How does a binder grip a surface where greasy side chains lie among charged ones and exposed backbone? This site, on an EfeO-type cupredoxin-like domain-containing protein from the Sinorhizobium/Ensifer group, consists mostly of loops, and polar groups buried there need partners to replace the water they lose.

Target sequence: MRAVILLTMVGTVSASVCHAGERRIGMAGMAYSPSMIEAKVGDMLVFVNDDTQAHNVLIATVGFSTDLGKQDPGSQTTLTVRKSGRFDVECVIHEGMHARVVVRP

The starting minibinder, 93 residues long: MRIEAEVDGRRYSKEVEPAEWRSYGADEGPNFPLPRVVHAIRQARSAAELEAALRAILDAAEEVPEQNIRFLARVARRQAARLGLAGRLRISV

In silico complex, binder last:
């Protein structure tokens, strides 16, 4: 999304998206898109459910462990990565739905 | 829901009302045991360790949604198969 949209909201919303560190991950078709994510410490991963089914973001990797619960259709959820390393993301609903995240300093 | 498991003839059974499944942020919600239990299952290297992980599933079952319990069962079956123990473990939910 670029500056054109930000400028068309003059007078009602003065929004700037300061997101040099945002990474969007889509959830659709029993898959994360992309399924290999590169990030830096401090980046925000934004998981967006573009599907008609619920999905989930589970990370069971030591040092990154979290479970963001149910992601209903059309919802999004975020995760700020706070340390470098590698972790896997899984959906508890759909076997084989998996992504790898590599986080650099 | 009813959870039944067996390892080497020792049987476990528990009736639970699973938790509501909802969204959380990374810093929100109660301290859910799901990642910890998944880790314990995947680190099991013997029948005894796998049995201990199965007990952890039963202990966690009241704190996690039904879908998480079903997921944990799949993780346990996969780990048993990896260790050559598939014929010694049964879990049904």
């Amino acid at each position: 999304m670029r500056a054109v949209i930000l400028l068309t909201m003059v007078g009602t919303v003065s929004a700037s998206v300061c997101h040099a560190g945002e990474r969007r991950i889509g959830m659709a078709g029993m898959a994360y898109s992309p399924s290999m994510i590169e990030a830096k410490v401090g980046d925000m991963l934004v998981f967006v459910n573009d599907d008609t089914q619920a999905h989930n973001v589970l990370i069971a990797t030591v040092g990154f462990s979290t479970d963001l619960g149910k992601q209903d259709p059309g919802s999004q959820t975020t995760l700020t990565v706070r340390k470098s390393g590698r972790f896997d993301v899984e959906c508890v609903i759909h076997e084989g739905m998996h992504a790898r995240v590599v986080v650099r300093p | 829901m009813r959870i039944e498991a067996e390892v080497d003839g020792r049987r476990y059974s528990k009736e639970v009302e699973p938790a509501e499944w909802r969204s959380y942020g990374a810093d929100e919600g109660p301290n859910f045991p799901l990642p910890r239990v998944v880790h314990a299952i995947r680190q099991a290297r013997s029948a005894a360790e796998l049995e201990a992980a199965l007990r952890a599933i039963l202990d966690a079952a009241e704190e996690v949604p039904e879908q998480n319990i079903r997921f944990l069962a799949r993780v346990a079956r996969r780990q048993a198969a990896r260790l050559g123990l598939a014929g010694r473990l049964r879990i049904s939910v």

Every structure and binding verdict here comes from computation, not experiment. Each mutant is compared with the template, the best design so far, from which it is made. Swapped residues belong to the binder, and the partners they touch belong to the target.

Q: What does V38I+I41V+S46T+F71Y do? V38 touches target A60 and F71 rests on L58 and V92, while I41 and S46 have no steady partner.

A: It is predicted to be helpful and becomes the template. I38 still meets A60, and Y71 keeps the ring's packing while adding a hydrogen bond to target E90. That hydroxyl may explain the gain, though no swap is tested alone.

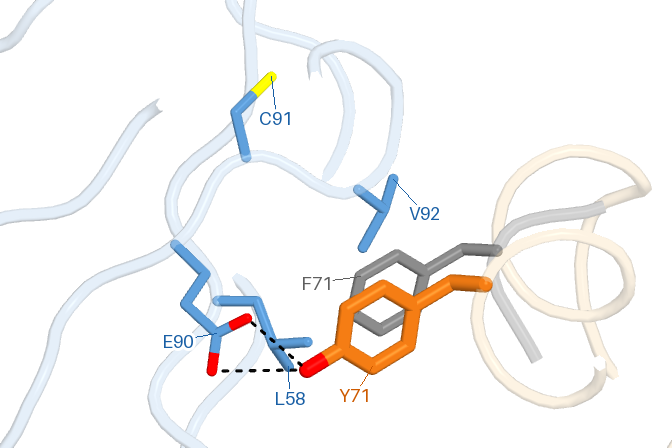
F71Y, with the old side chain gray, the new one orange, and target L58, E90 and V92 blue. The close-ups each come from a single predicted structure, whose polar contacts are dashed; a bond that most other predictions lack is treated as absent in the text.

Q: How does Y24F+A26M+I38V+H39F fare? Y24 pairs backbones with target L68 and lies against L68 and G69; A26 touches L79, I38 touches A60, and H39 touches V62.

A: It comes out behind in the prediction. V38 and F39 keep those partners, but F24 pairs with target D67 and M26 moves to T66, suggesting that the binder's loop slips into a poorer alignment.

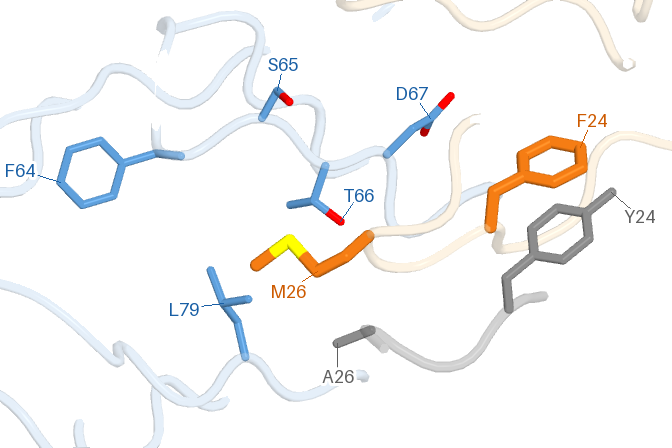
A26M and Y24F near target T66, D67 and L79, with the old binder laid onto the new pose.

Q: What about W21H+R22E+L34Y+R74V? W21 nestles among target N56, G69, K70 and I93, and L34 meets L58. R22 and R74 hydrogen-bond to the backbones of K70 and V92, respectively.

A: The predicted loss is large. The binder cannot be placed reliably, so no contacts explain it, though shrinking the broad tryptophan ring is one suspect.

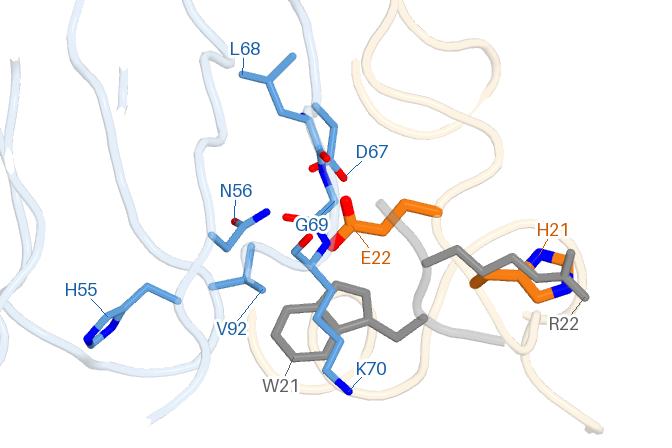
W21H and R22E, laid onto the earlier pose, near target N56, G69 and K70.

Q: Does W21N+P30S+Y71W help or hurt? W21 sits beside target K70 and I93, P30 grazes D67, and Y71 spans L58, V92 and E90.

A: It is predicted to be harmful. The pose shifts, S30 has no steady partner, and N21 bonds to the target K70 backbone but covers less surface. W71 keeps its packing without the E90 bond. Broken backbone pairing with target L68 and K70 probably adds to the cost.

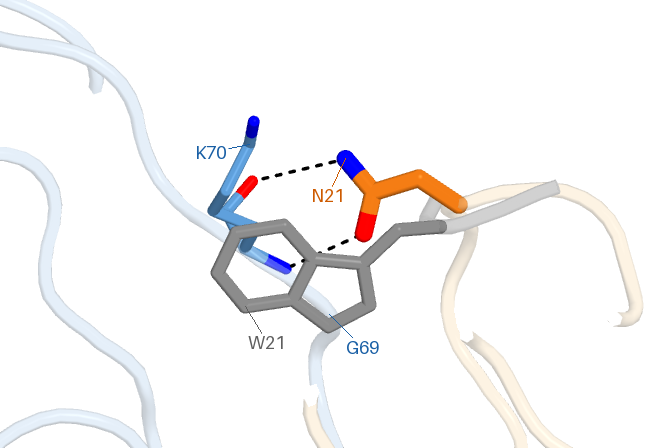
W21N beside target G69 and K70, with the old binder laid onto the new pose.

Q: Where does Y24F+G25Q+P30A+Y71V lead? Y24 pairs with target L68, G25 and P30 brush L68 and D67, and Y71 contacts L58, V92 and E90.

A: It falls far behind in the prediction. In a shifted pose, F24 pairs with target D67, Q25 reaches T66 and L79, and V71 retains only V92. Loop slippage and the missing ring at 71 plausibly compound each other.

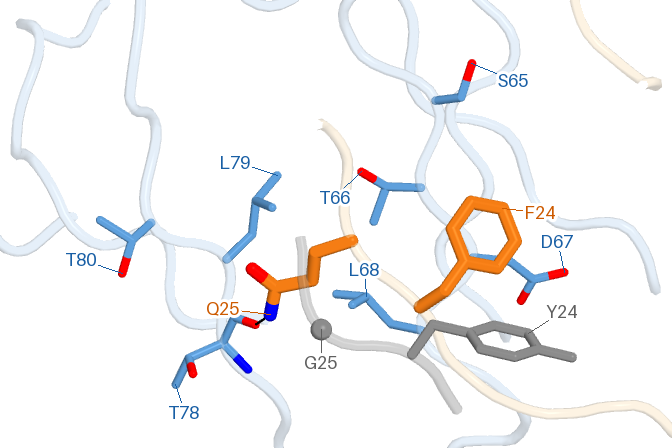
Y24F and G25Q near target T66, D67 and L79, with the old binder laid onto the new pose.

Q: What follows from A26V+P35I+Q67I? A26 touches target L79, P35 touches S65, and Q67 touches I93.

A: A large predicted gain makes this mutant the template. Each position keeps its partner and adds another: V26 reaches target L68, I35 reaches A60, and I67 reaches V92. Binder N31 also gains a hydrogen bond to target D67. Burying more nonpolar surface is the likely benefit, but the credit cannot be divided among the swaps.

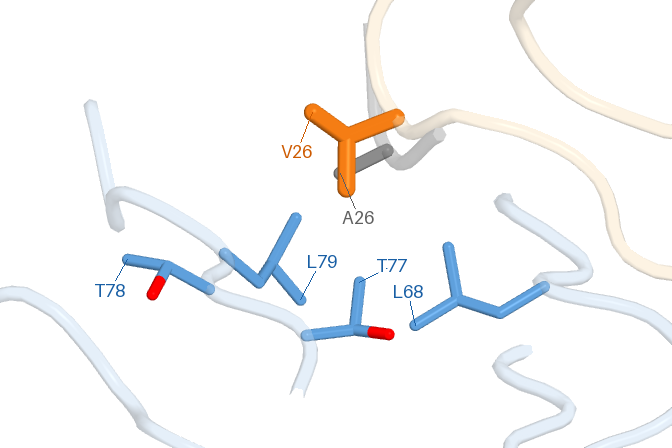
A26V beside target L68 and L79.

Q: How about L34A+I38L+R78M? L34 leans on target L58, I38 leans on A60, and R78 forms a salt bridge with E95.

A: This is predicted to diminish binding sharply. A34 loses steady contact, L38 only skims A60, and uncharged M78 hardly meets E95. Looser helix packing and the lost charge pair may both contribute.

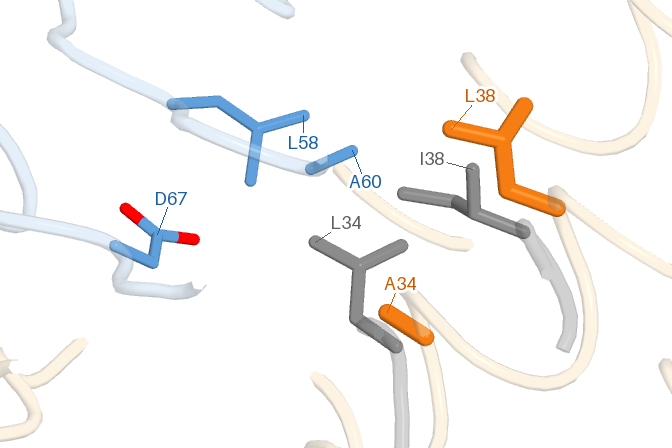
I38L and L34A facing target L58 and A60.

Q: What happens with I38N+I67F+R74A? I38 meets target A60, I67 covers V92 and I93, and R74 bonds to the V92 backbone.

A: The mutant is much less likely to bind, by the model. N38 scarcely reaches A60, F67 holds only I93, and alanine cannot supply arginine's hydrogen bond. Backbone pairing with target L68 and K70 also disappears, suggesting that the helices help position the loop.

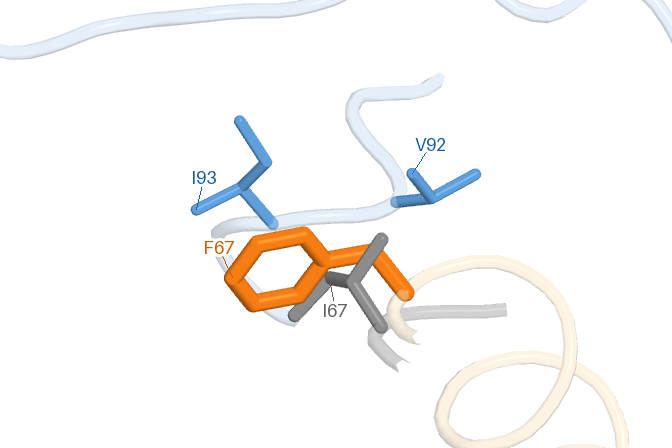
I67F beside target V92 and I93.

Q: What would you expect of W21D+V26A+I35P+Y71F? W21 lies among target N56, G69, K70, V92 and I93. V26 touches L68 and L79, I35 touches A60 and S65, and Y71 bonds to E90.

A: The result is a large predicted loss, with a shifted pose. D21 and A26 lack steady partners, P35 moves to target L58 and T66, and F71 touches E90 without a hydrogen bond. Reversing earlier swaps while removing the tryptophan probably surrenders too much packing.

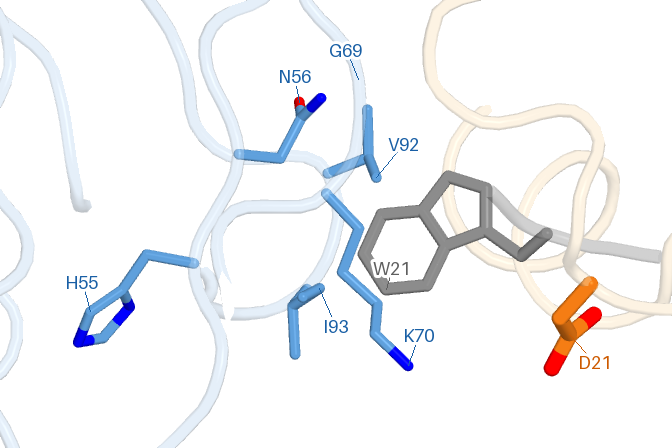
W21D among target N56, G69, K70, V92 and I93.

Q: Which way does S23E+V26I+Y71Q go? S23 bonds to the target K70 backbone, V26 meets L68 and L79, and Y71 spans L58, V92 and E90.

A: It is predicted to be very harmful. E23 lies against target L68, I26 grazes S65 and T66, and Q71 only brushes the tyrosine's partners. A flexible amide seems a poor substitute for a ring, and the loop slips again.

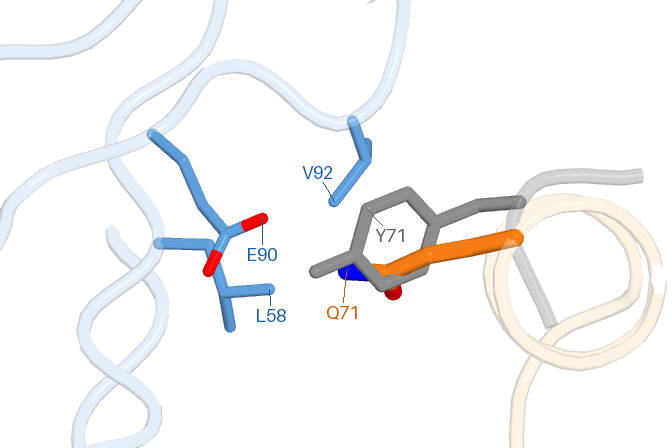
Y71Q facing target L58, E90 and V92.

Q: And W21E+V26I+H39E? W21 occupies its niche by target K70, V26 touches L68 and L79, and H39 rests on V62 while bonding to the A60 backbone.

A: Predicted binding drops steeply. The pose moves, E21 keeps only K70, I26 trades L68 for T66, and E39 loses the backbone bond. Charged glutamate can neither donate a hydrogen bond nor offer a flat ring, which may explain the drop.

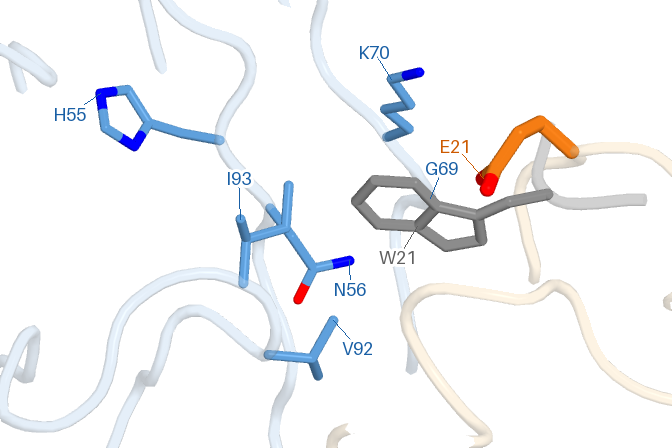
W21E near target N56, K70 and I93.

Q: How does W21E+V26I+H39Q+Y71H compare with the template? W21, V26 and H39 begin with those same partners, and Y71 contacts target L58, V92 and E90.

A: It comes out far behind in the prediction. Q39 preserves histidine's contacts and H71 still bonds to E90, but loses L58. The pose shifts, E21 disengages, and I26 moves to target N56, V92 and I93. Preserving those hydrogen bonds apparently cannot offset a displaced loop.

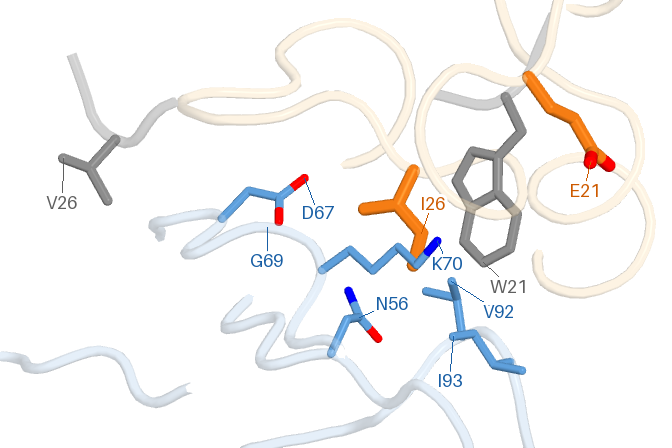
V26I and W21E near target N56, K70, V92 and I93, with the old binder laid onto the new pose.

Q: What comes of G29Y+I38W+Y71L? G29 skims target T66 and D67, I38 meets A60, and Y71 spans L58, V92 and E90.

A: The model makes it much less likely to bind. Y29 finds target S65 and W38 stays on A60, but L71 retains only V92. Hydrophobicity alone may be insufficient at 71, although the added bulk elsewhere could also disturb the fit.

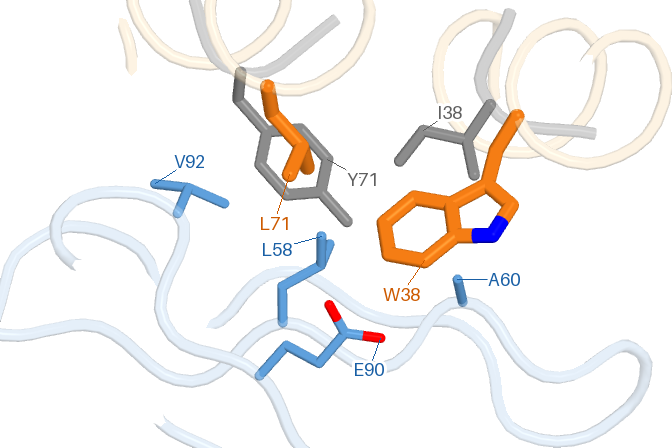
Y71L and I38W near target L58, A60, E90 and V92.

Q: What is the effect of R22V+N31Y+R42A? R22 pairs backbones with target K70, N31 bonds to D67, and R42 forms a salt bridge with E90.

A: It is predicted to diminish binding greatly. V22 keeps the backbone bond, whereas Y31 and A42 have no lasting contacts. Removing partners from the two target acids is therefore the likelier cause.

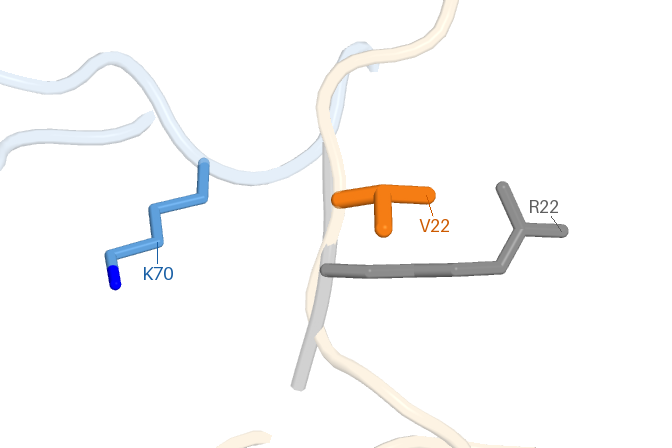
R22V beside target K70.

Q: Where does N31G+L34N+I38E land? N31 bonds to target D67, L34 touches L58, and I38 touches A60.

A: It lands behind the template in the prediction. G31 loses contact, but N34 takes over bonding to D67, E38 stays against A60, and binder I35 picks up L58. These replacements may partly cushion the loss.

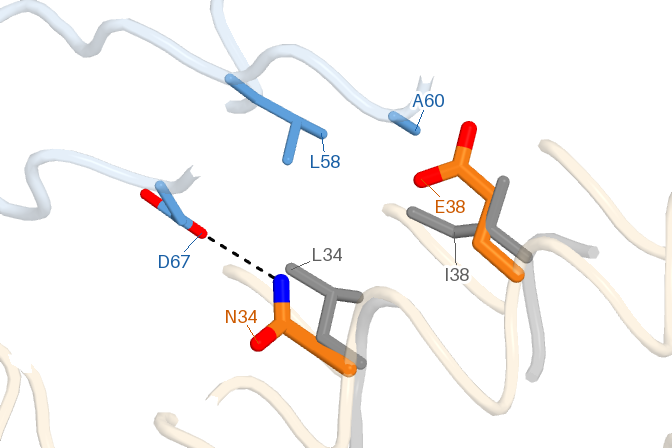
L34N and I38E near target L58, A60 and D67.

Q: What does W21E+N31K+R42H change? W21 covers the patch around target K70 and I93, N31 bonds to D67, and R42 pairs with E90.

A: It brings a large predicted loss. E21 forms a salt bridge with K70, but neither K31 nor H42 finds a steady partner. The new charge pair seems unable to repay the lost ring packing and polar contacts.

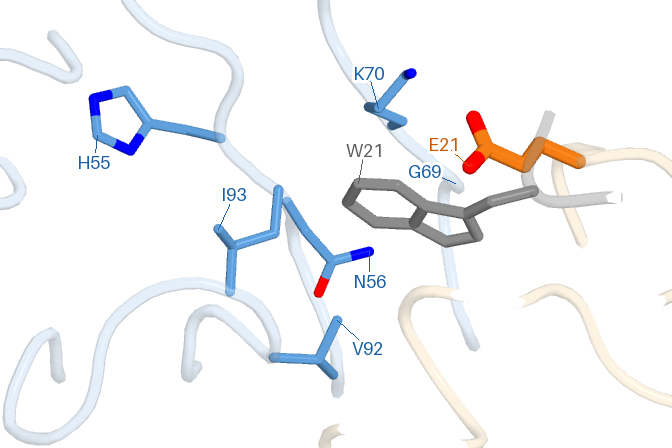
W21E beside target K70, V92 and I93.

Q: How does S23N+L34V+Y71D+R74A turn out? S23 and R74 bond to the backbones of target K70 and V92, L34 meets L58, and Y71 contacts L58, V92 and E90.

A: It is predicted to be very harmful, and no trustworthy pose emerges. Repulsion between D71 and target E90 is conceivable, but there are no contacts to confirm it.

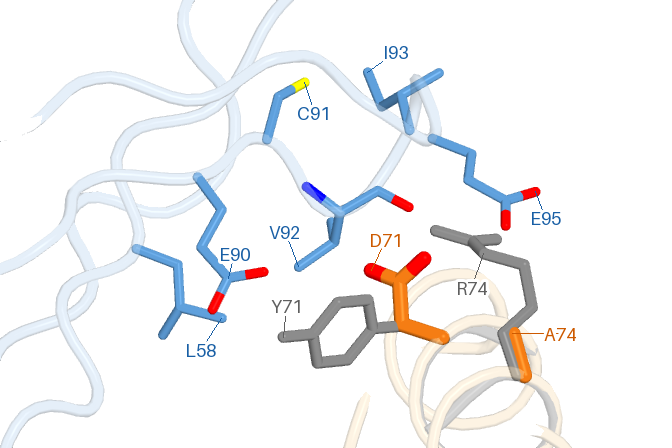
Y71D and R74A, laid onto the earlier pose, near target L58, E90, V92 and E95.

The best design overall carries V38I+I41V+S46T+F71Y and A26V+P35I+Q67I, and comes out far ahead of the start in the prediction.

Its sequence: MRIEAEVDGRRYSKEVEPAEWRSYGVDEGPNFPLIRVIHAVRQARTAAELEAALRAILDAAEEVPEINIRYLARVARRQAARLGLAGRLRISV

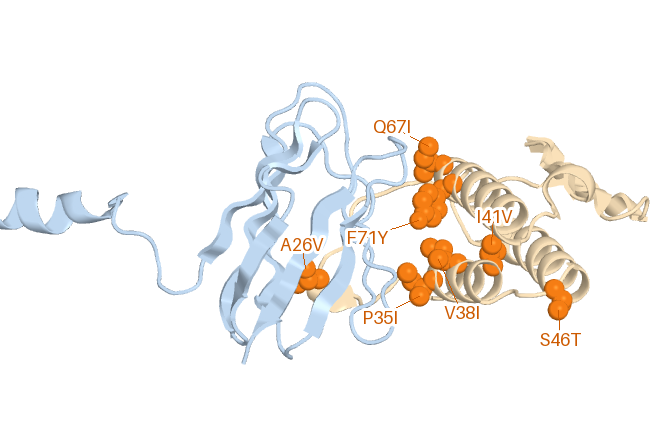
The final complex, with the target pale blue, the binder pale orange, and side chains that differ from the start as orange spheres.

For this target, the predictions favor a binder loop whose backbone pairs with target K70 and L68 through positions 22 and 24, supported by a broad aromatic W21, a small hydrogen-bonding S23 and a compact V26. On the helices, they favor aliphatic side chains: L34 against target L58, I35 and I38 around A60, and I67 over V92 and I93. Tyrosine suits position 71, combining ring packing with a bond to target E90.

Around that core, the favored design matches binder N31, R42 and R78 to target D67, E90 and E95, while binder H39 and R74 bond to the target's backbone. Because the swaps come in groups, these preferences remain inferences. The predictions argue against small or acidic replacements for W21, nonaromatic residues at 71, stripping the target's acids of their partners, and combinations that pull the loop out of alignment.